Scientist: The target comes from cotton (Gossypium): it is the pentacotripeptide-repeat region of a PRORP domain-containing protein.

Its sequence is MLKGLCKTGNTGRAVRFLRLMESRGYEPNIVAYNTILDCLCKNGLLKEALDLFSEVKVKGIRPDIFTYTCLIHGMCFGPAGGGNKAFE

The starting binder, a nanobody, is QVQLQESGGGLVQAGESLRLSCAASGGTDSLLGMGWFRQAPGKEREFVASIIIEIELTYAMDFVKGRFTISRDNSKNTLYLQMNSLKPEDTAVYYCAAADENGRRRRYNDADYWGQGTQVTVSS

Co-folded model of the target and the binder:
């Protein structure tokens, strides 16, 4: 679900789905956050990605290497694959 | 409007070190990240290293890892690139770059602001 929404550029719907999960009593794990972070970064939404990352830290969820790799790529400064590459 | 000014380039021998500086001025409070790119004659500009300012997350490409260190002085809004063990293939114009929180969707290896570049030449 989240991955499919991200591939189609539906970042707003992906975030709302995450919030729906939380409202139903599910606590998102790092995998769920990483999926949305990757989506935001690939669509050039770095500010939104950093805001979401701040939430991960506030909730005490431990970031992993994929988390940081997503943020680096979201700068469009990292290795190949930033921006809209996922939609080719 | 953010302005970036590089300094510290020059001519050095292989194996020596240089430290590049990039002073940022203007509306710098909206910057999310800064980084270094380089462009050798006849080649495409390539990413070297970056820092995400708020979380102080640094990254450097494998071809410079262990040799180049990126850092930033928040009090001076200055980005640094310490370049050790320089090789002739490091010869290029080095550009400071920055990403703004209000920036539009960016393509691969792009940024919202660029400096004019500083030449680094490493002789064998």
């Amino acid at each position: 679900m989240l991955k499919g929404l991200c591939k189609t550029g539906n970042t707003g719907r992906a975030v709302r789905f995450l919030r729906l999960m939380e409202s139903r009593g599910y606590e998102p794990n790092i995998v769920a956050y990483n999926t949305i972070l990757d989506c935001l970064c690939k669509n050039g939404l770095l500010k939104e990605a950093l805001d979401l990352f701040s939430e991960v830290k506030v909730k005490g969820i431990r970031p992993d290497i994929f988390t940081y790799t997503c943020l680096i790529h979201g700068m469009c400064f990292g290795p190949a694959g930033g921006g809209n590459k996922a939609f080719e | 409007q953010v302005q970036l000014q590089e300094s510290g380039g020059g001519l050095v021998q292989a194996g020596e070190s240089l430290r590049l500086s990039c002073a940022a001025s203007g509306g710098t409070d909206s910057l999310l990240g800064m980084g270094w790119f380089r462009q050798a004659p006849g080649k495409e500009r390539e990413f070297v290293a970056s820092i995400i300012i708020e979380i102080e997350l640094t990254y450097a490409m494998d071809f410079v890892k262990g040799r180049f260190t990126i850092s930033r002085d928040n009090s001076k809004n200055t980005l640094y690139l310490q370049m050790n063990s320089l090789k002739p293939e490091d010869t290029a114009v080095y550009y400071c770059a920055a990403a703004d929180e209000n920036g539009r969707r960016r393509r691969y290896n792009d940024a919202d602001y660029w400096g004019q570049g500083t030449q680094v030449t490493v002789s064998s």

Numbering runs sequentially along each chain, not by an antibody scheme. Where is the site?

Colleague: It spans a largely hydrophobic helical surface, including target L46, L50, F53, Y68, L71 and I72, and the loop from M75 to P79. All structures and outcomes here are computer predictions, with no assay behind them. Each design is compared with the best so far, the reference.

Scientist: What about E101→R with N109→S? Both are in the binder's CDR3, where E101 lies against target K47 and N109 makes a backbone-to-backbone hydrogen bond with C76.

Colleague: The pair is predicted to weaken binding, and no reliable pose emerges. Arginine may repel K47, while serine could alter the loop's shape.

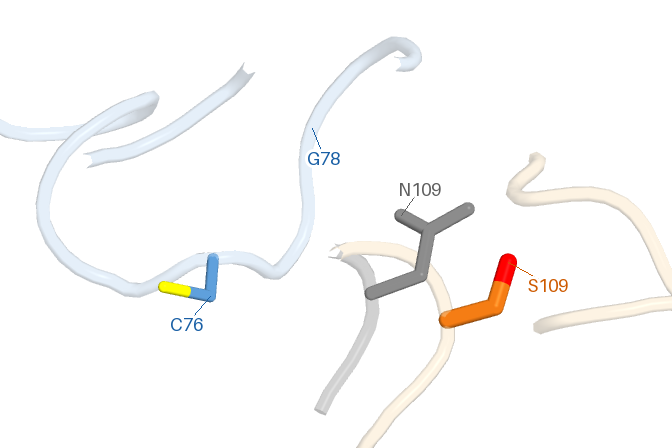
N109→S beside target C76 and G78, with the old side chain gray, the new one orange and target residues blue. Dashes in these pictures mark polar contacts in a single prediction; the discussion ignores those that don't recur across predictions.

Scientist: And N109→V with A97→Y, at a CDR3 alanine that grazes target F77?

Colleague: Predicted affinity is much lower, with no dependable pose. Tyrosine may be too bulky beside F77, or branched valine may strain the backbone that meets C76.

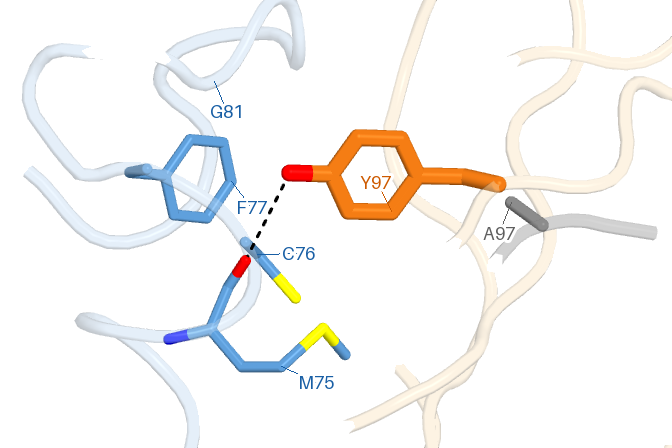
A97→Y near target M75, C76 and F77.

Scientist: Next are I55→E and R106→D. In CDR2, I55 rests on target F53; in CDR3, R106 brushes G74, M75 and C76.

Colleague: They are expected to hurt badly, leaving the binder's placement uncertain. A carboxylate is a poor partner for a phenyl ring, though the charge reversal at 106 may contribute.

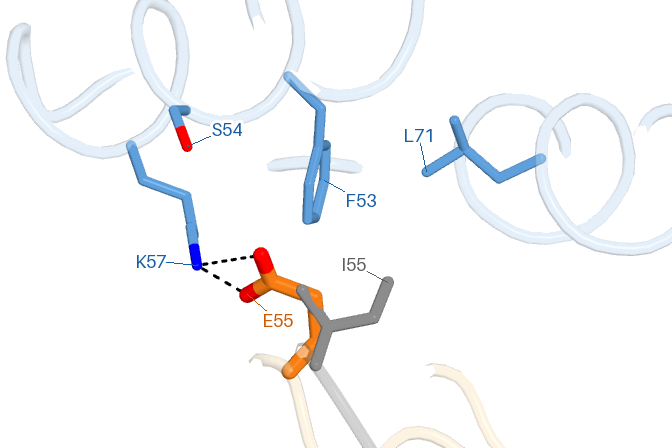
I55→E near target F53 and L71.

Scientist: How about G35→D and Y59→H? G35 in CDR1 just reaches target F77, and Y59 in CDR2 lies on I72 and P79.

Colleague: This is predicted to destabilize the complex severely, and no convincing pose remains. Aspartate might bury a charge near F77, and histidine offers less hydrophobic surface than tyrosine.

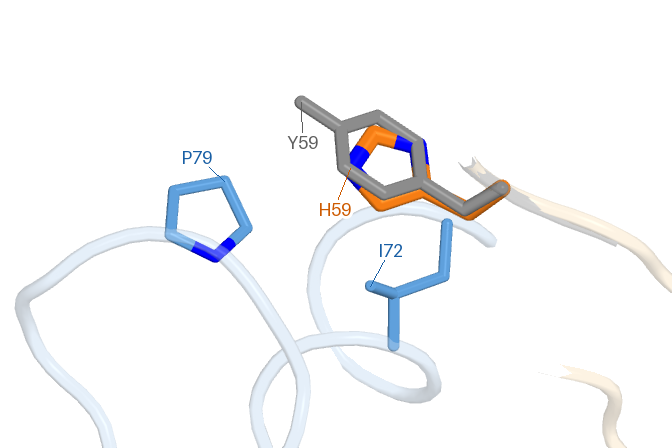
Y59→H laid onto the reference pose, with target I72 and P79.

Scientist: In CDR3, A98 skims target F77 and Y108 sits against P79 and A80. What do A98→R and Y108→H do?

Colleague: Predicted affinity falls sharply, with no trustworthy pose. I suspect a long, charged arginine fits poorly near F77, but the two effects can't be separated.

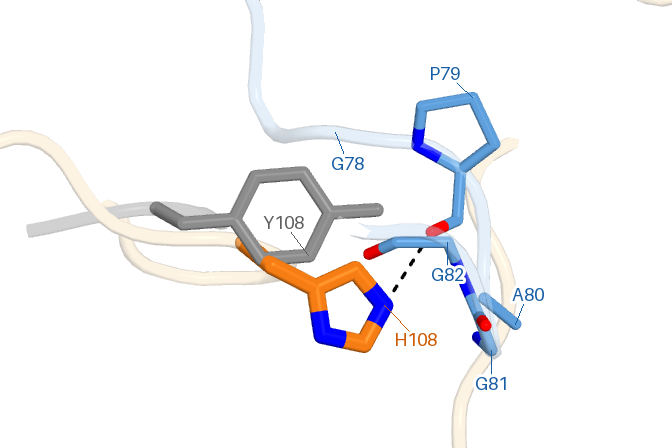
Y108→H near target G78, P79 and A80.

Scientist: Then S50→P and I51→L, in CDR2? S50 contacts target F77, and I51 is only marginally near M75.

Colleague: They are expected to hurt, and the pose is unresolved. Proline lacks both a hydroxyl and a backbone NH, and may distort the strand supporting CDR2.

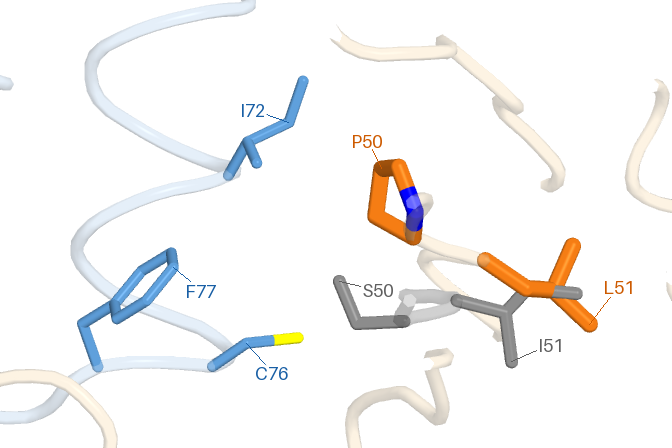
S50→P and I51→L with target I72, C76 and F77.

Scientist: What if G35→Y, beside target F77, comes with I55→R, on F53?

Colleague: That is predicted to weaken binding greatly, again without a reliable pose. Tyrosine may crowd F77. Position 55 has now lost out with either charge, which suggests a hydrophobic preference, though neither substitution comes alone.

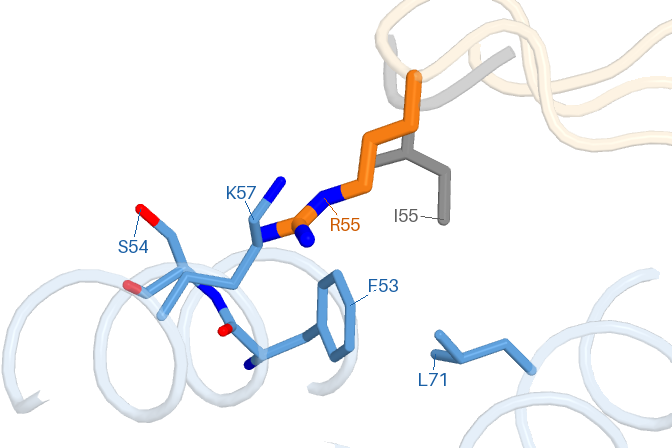
I55→R laid onto the reference pose, near target F53 and L71.

Scientist: And R107→N with D110→S, in CDR3? R107 grazes target C76, and D110 hydrogen-bonds to it, backbone to backbone.

Colleague: Predicted affinity is essentially unchanged, so the reference stays. N107 still grazes C76 and S110 keeps the bond, plausibly because it needs no side-chain atoms.

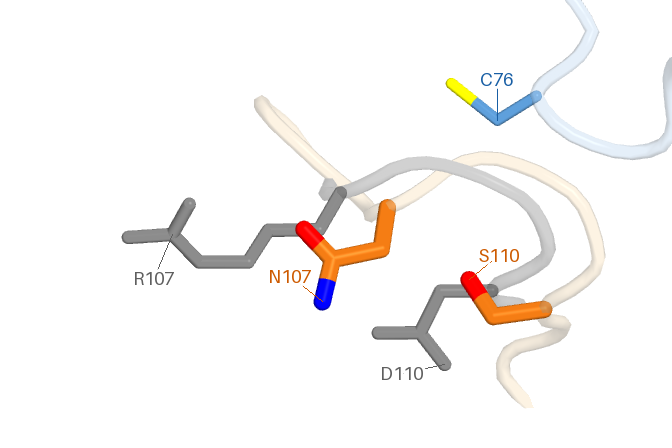
D110→S and R107→N beside target C76.

Scientist: L32 in CDR1 covers target L46, K47 and L50. How does L32→N fare with A98→K, near F77?

Colleague: They are predicted to destabilize the complex markedly, and no clear pose forms. Asparagine would put a polar group against leucines, and lysine brings the same length and charge concerns as arginine at 98.

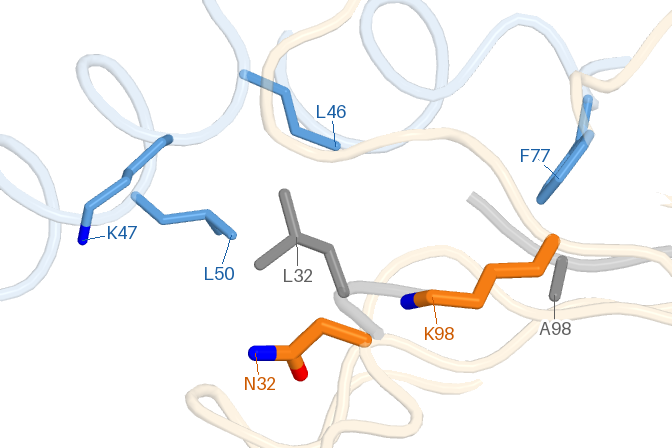
L32→N and A98→K with target L46, K47, L50 and F77.

Scientist: What about D29→S and G33→N, in CDR1? D29 has no lasting target contact, and G33 lightly touches M75 and F77.

Colleague: Together they are predicted to strengthen binding greatly, and this design becomes the reference. N33 nestles against target M75, C76 and F77 and hydrogen-bonds to the C76 backbone. Binder L57 gains contact with L71, Y59 with M75 and A99 with C76, while L32 loses L50. S29 stays off the target, so N33 is the likelier cause, though unproven: its amide suits a loop with exposed backbone groups.

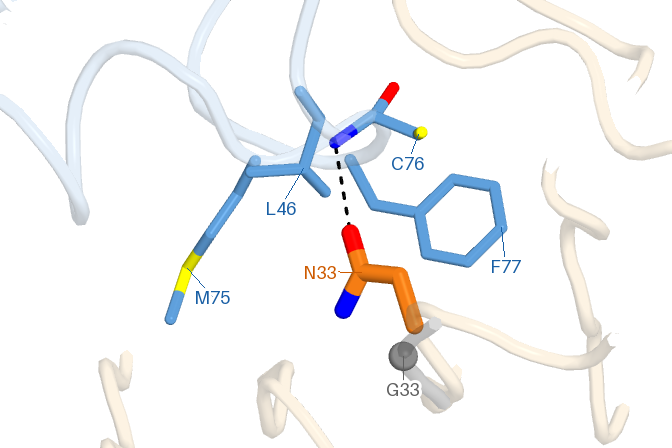
G33→N with target L46, M75, C76 and F77.

Scientist: From there, E54→K and R105→Y? E54 in CDR2 skims target L50, and R105 in CDR3 skims N43 and G44.

Colleague: Predicted affinity is lower. K54 brushes target D51 and S54, and Y105 finds no steady partner. Binder N33 loses its bond to C76, Y59 leaves M75 and A97 leaves F77. Those losses may explain the drop, but how the substitutions cause them is unclear.

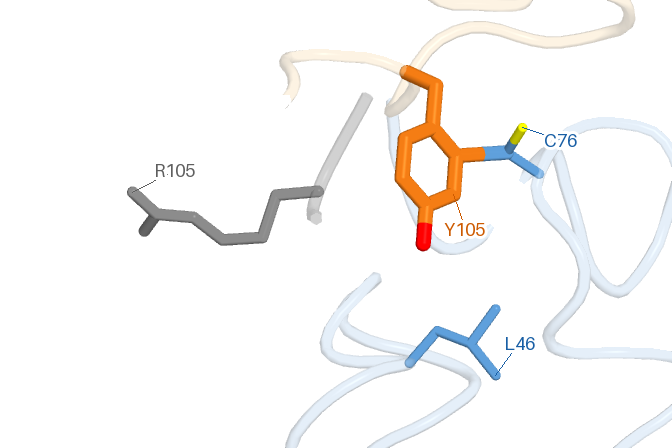
R105→Y with target L46 and C76, the reference binder laid onto the new pose.

Scientist: And L32→I with Y108→Q? Binder L32 now touches target L46 and K47. Y108 lies along C76 through P79 and hydrogen-bonds to the G78 backbone.

Colleague: The pair is expected to help, and is carried forward as the reference. I32 contacts only L46. Q108 touches G78 and hydrogen-bonds to the backbone of M75, which N33 no longer rests against. Another amide may suit this loop while 32 stays hydrophobic, but neither substitution can take sole credit.

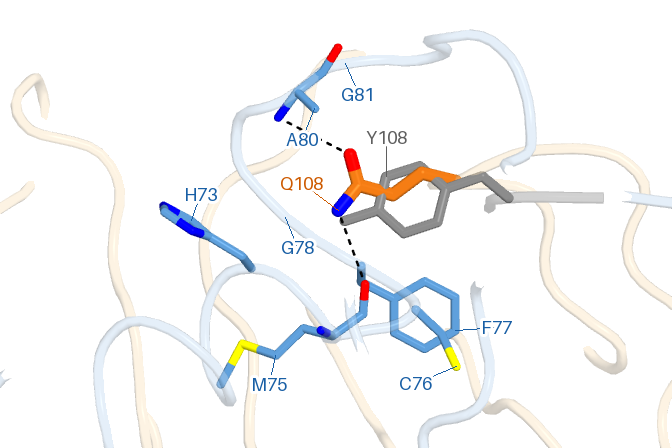
Y108→Q near target M75, C76, F77 and G78.

Scientist: What of L57→I and Y59→R, in CDR2? L57 sits on target Y68, L71 and I72, and Y59 on I72, M75 and P79.

Colleague: Predicted affinity is far lower, and the pose shifts. I57 keeps the same partners. R59 contacts I72, C76 and G78 and hydrogen-bonds to the backbone of F77, G78 and P79. Binder T58 gains a backbone bond with target A86, but N33 trades its bonds to C76 and F77 for one to M75. The new bonds apparently don't compensate for displacing N33 and losing the ring.

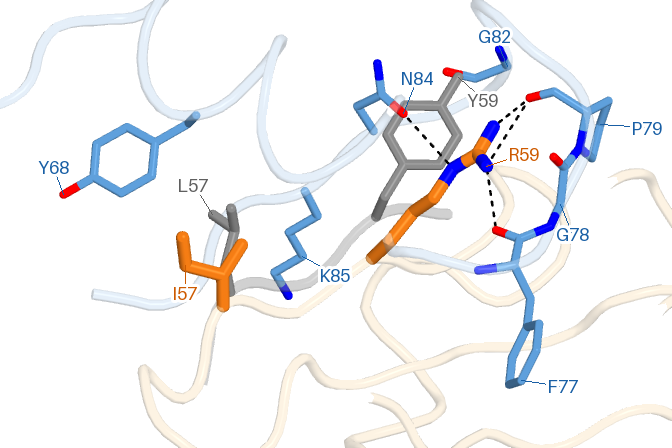
Y59→R and L57→I with target Y68, F77, G78 and P79.

Scientist: Next, R104→L and Q108→E, in CDR3? R104 has no stable contact, while Q108 holds target M75 and G78.

Colleague: They are expected to hurt considerably. The binder moves: L104 reaches target L46, E108 has no steady contact, and N33 loses its bonds to C76 and F77. Glutamate cannot donate a hydrogen bond as glutamine does, which may release the loop, though L104 could also drive the shift.

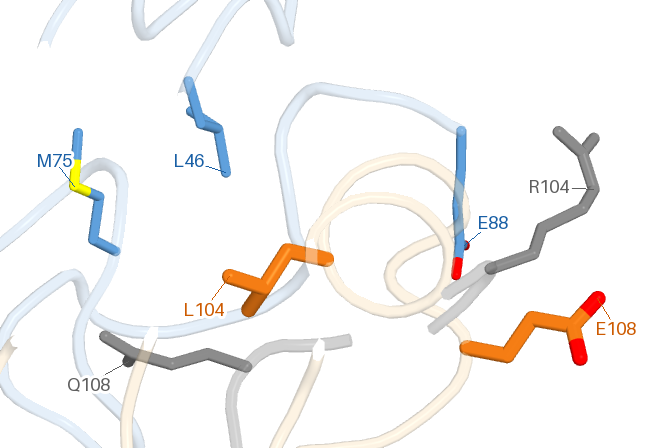
Q108→E and R104→L with target L46, M75 and E88, the reference binder laid onto the new pose.

Scientist: Binder I32 rests on target L46, and R105 now lies against C76. What happens with I32→V and R105→L?

Colleague: They are predicted to weaken binding substantially, and the pose becomes uncertain. Valine may fall short of L46, or leucine may be a poor stand-in for arginine's long, polar-tipped chain.

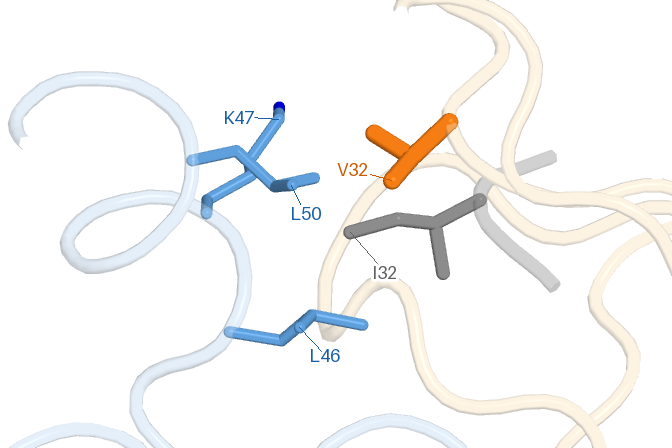
I32→V near target L46, K47 and L50.

Scientist: And N33→G with R106→E? Binder N33 contacts and hydrogen-bonds to target C76 and F77; R106 just reaches E88.

Colleague: Predicted affinity drops steeply, with no dependable pose. Glycine removes the amide, and glutamate may repel E88. The starting design holds a pose with G33, so that reversion may not be the whole explanation.

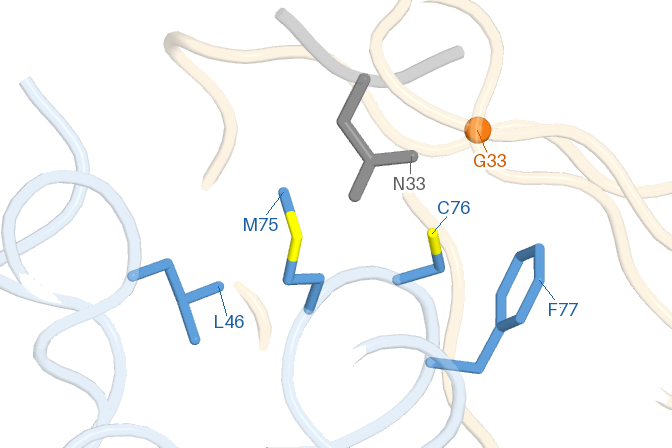
N33→G with target L46, M75, C76 and F77.

Scientist: How about I55→G, where the binder covers target L50 and F53, with R106→N, near E88?

Colleague: This is predicted to destabilize the complex strongly, leaving no reliable pose. Glycine would leave that hydrophobic patch bare. Still, every design replacing R106 also does badly, so arginine may matter despite its slight contact.

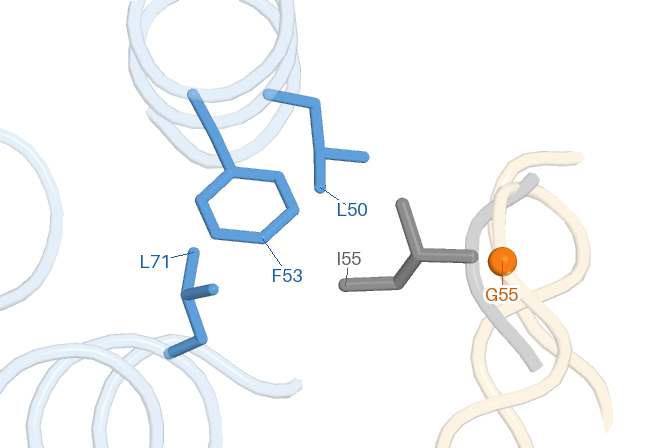
I55→G laid onto the reference pose, with target L50, F53 and L71.

Scientist: And A97→P with R107→K? Binder A97 sits against target F77, and R107 grazes G83.

Colleague: Predicted affinity stays about level, and the reference stands. P97 still meets F77, and K107 has no lasting contact. Compact proline seems to fit where tyrosine may not, and 107 again looks tolerant.

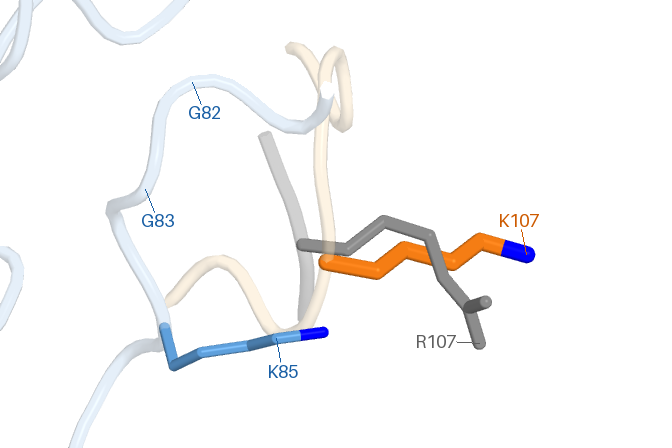
R107→K near target G82, G83 and K85.

Scientist: Which design is best overall?

Colleague: The one carrying D29→S, L32→I, G33→N and Y108→Q. It is predicted to bind far more strongly than the start, with moderate confidence in the modelled interface.

Its sequence is QVQLQESGGGLVQAGESLRLSCAASGGTSSLINMGWFRQAPGKEREFVASIIIEIELTYAMDFVKGRFTISRDNSKNTLYLQMNSLKPEDTAVYYCAAADENGRRRRQNDADYWGQGTQVTVSS

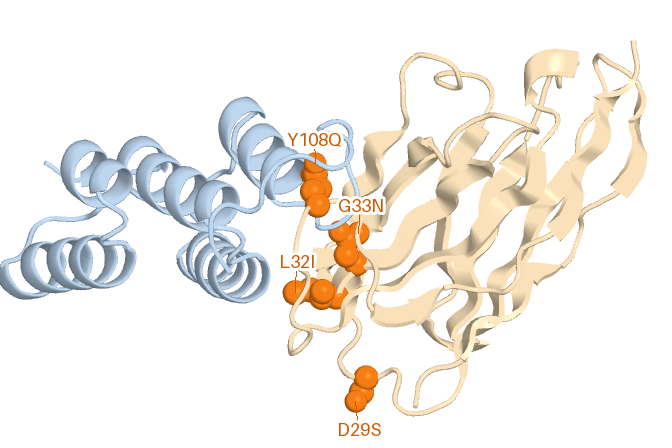
The whole final complex, with the target pale blue, the binder pale orange and side chains that differ from the start as orange spheres.

Scientist: So what does this target want from a binder?

Colleague: The predictions favor enclosing target F77 with binder F37 and F47 and compact residues at 50, 97, 99 and 111. They favor neutral amides at 33 and 108 to hydrogen-bond with the target loop's backbone, supported by S50 and N109. Against the helices, they favor hydrophobic side chains: isoleucine at 32 on L46, I52 and I55 around L50 and F53, L57 on Y68, L71 and I72, and Y59 bridging I72 to P79.

Binder positions 107 and 110 look tolerant, while E101, R105 and R106 are safer kept. The predictions argue against bulk or charge at 35 and 98, charge at 55, 59 or 108, proline at 50, and any shift that pulls N33 off target C76. Because the substitutions come in pairs, each single-position preference remains an inference.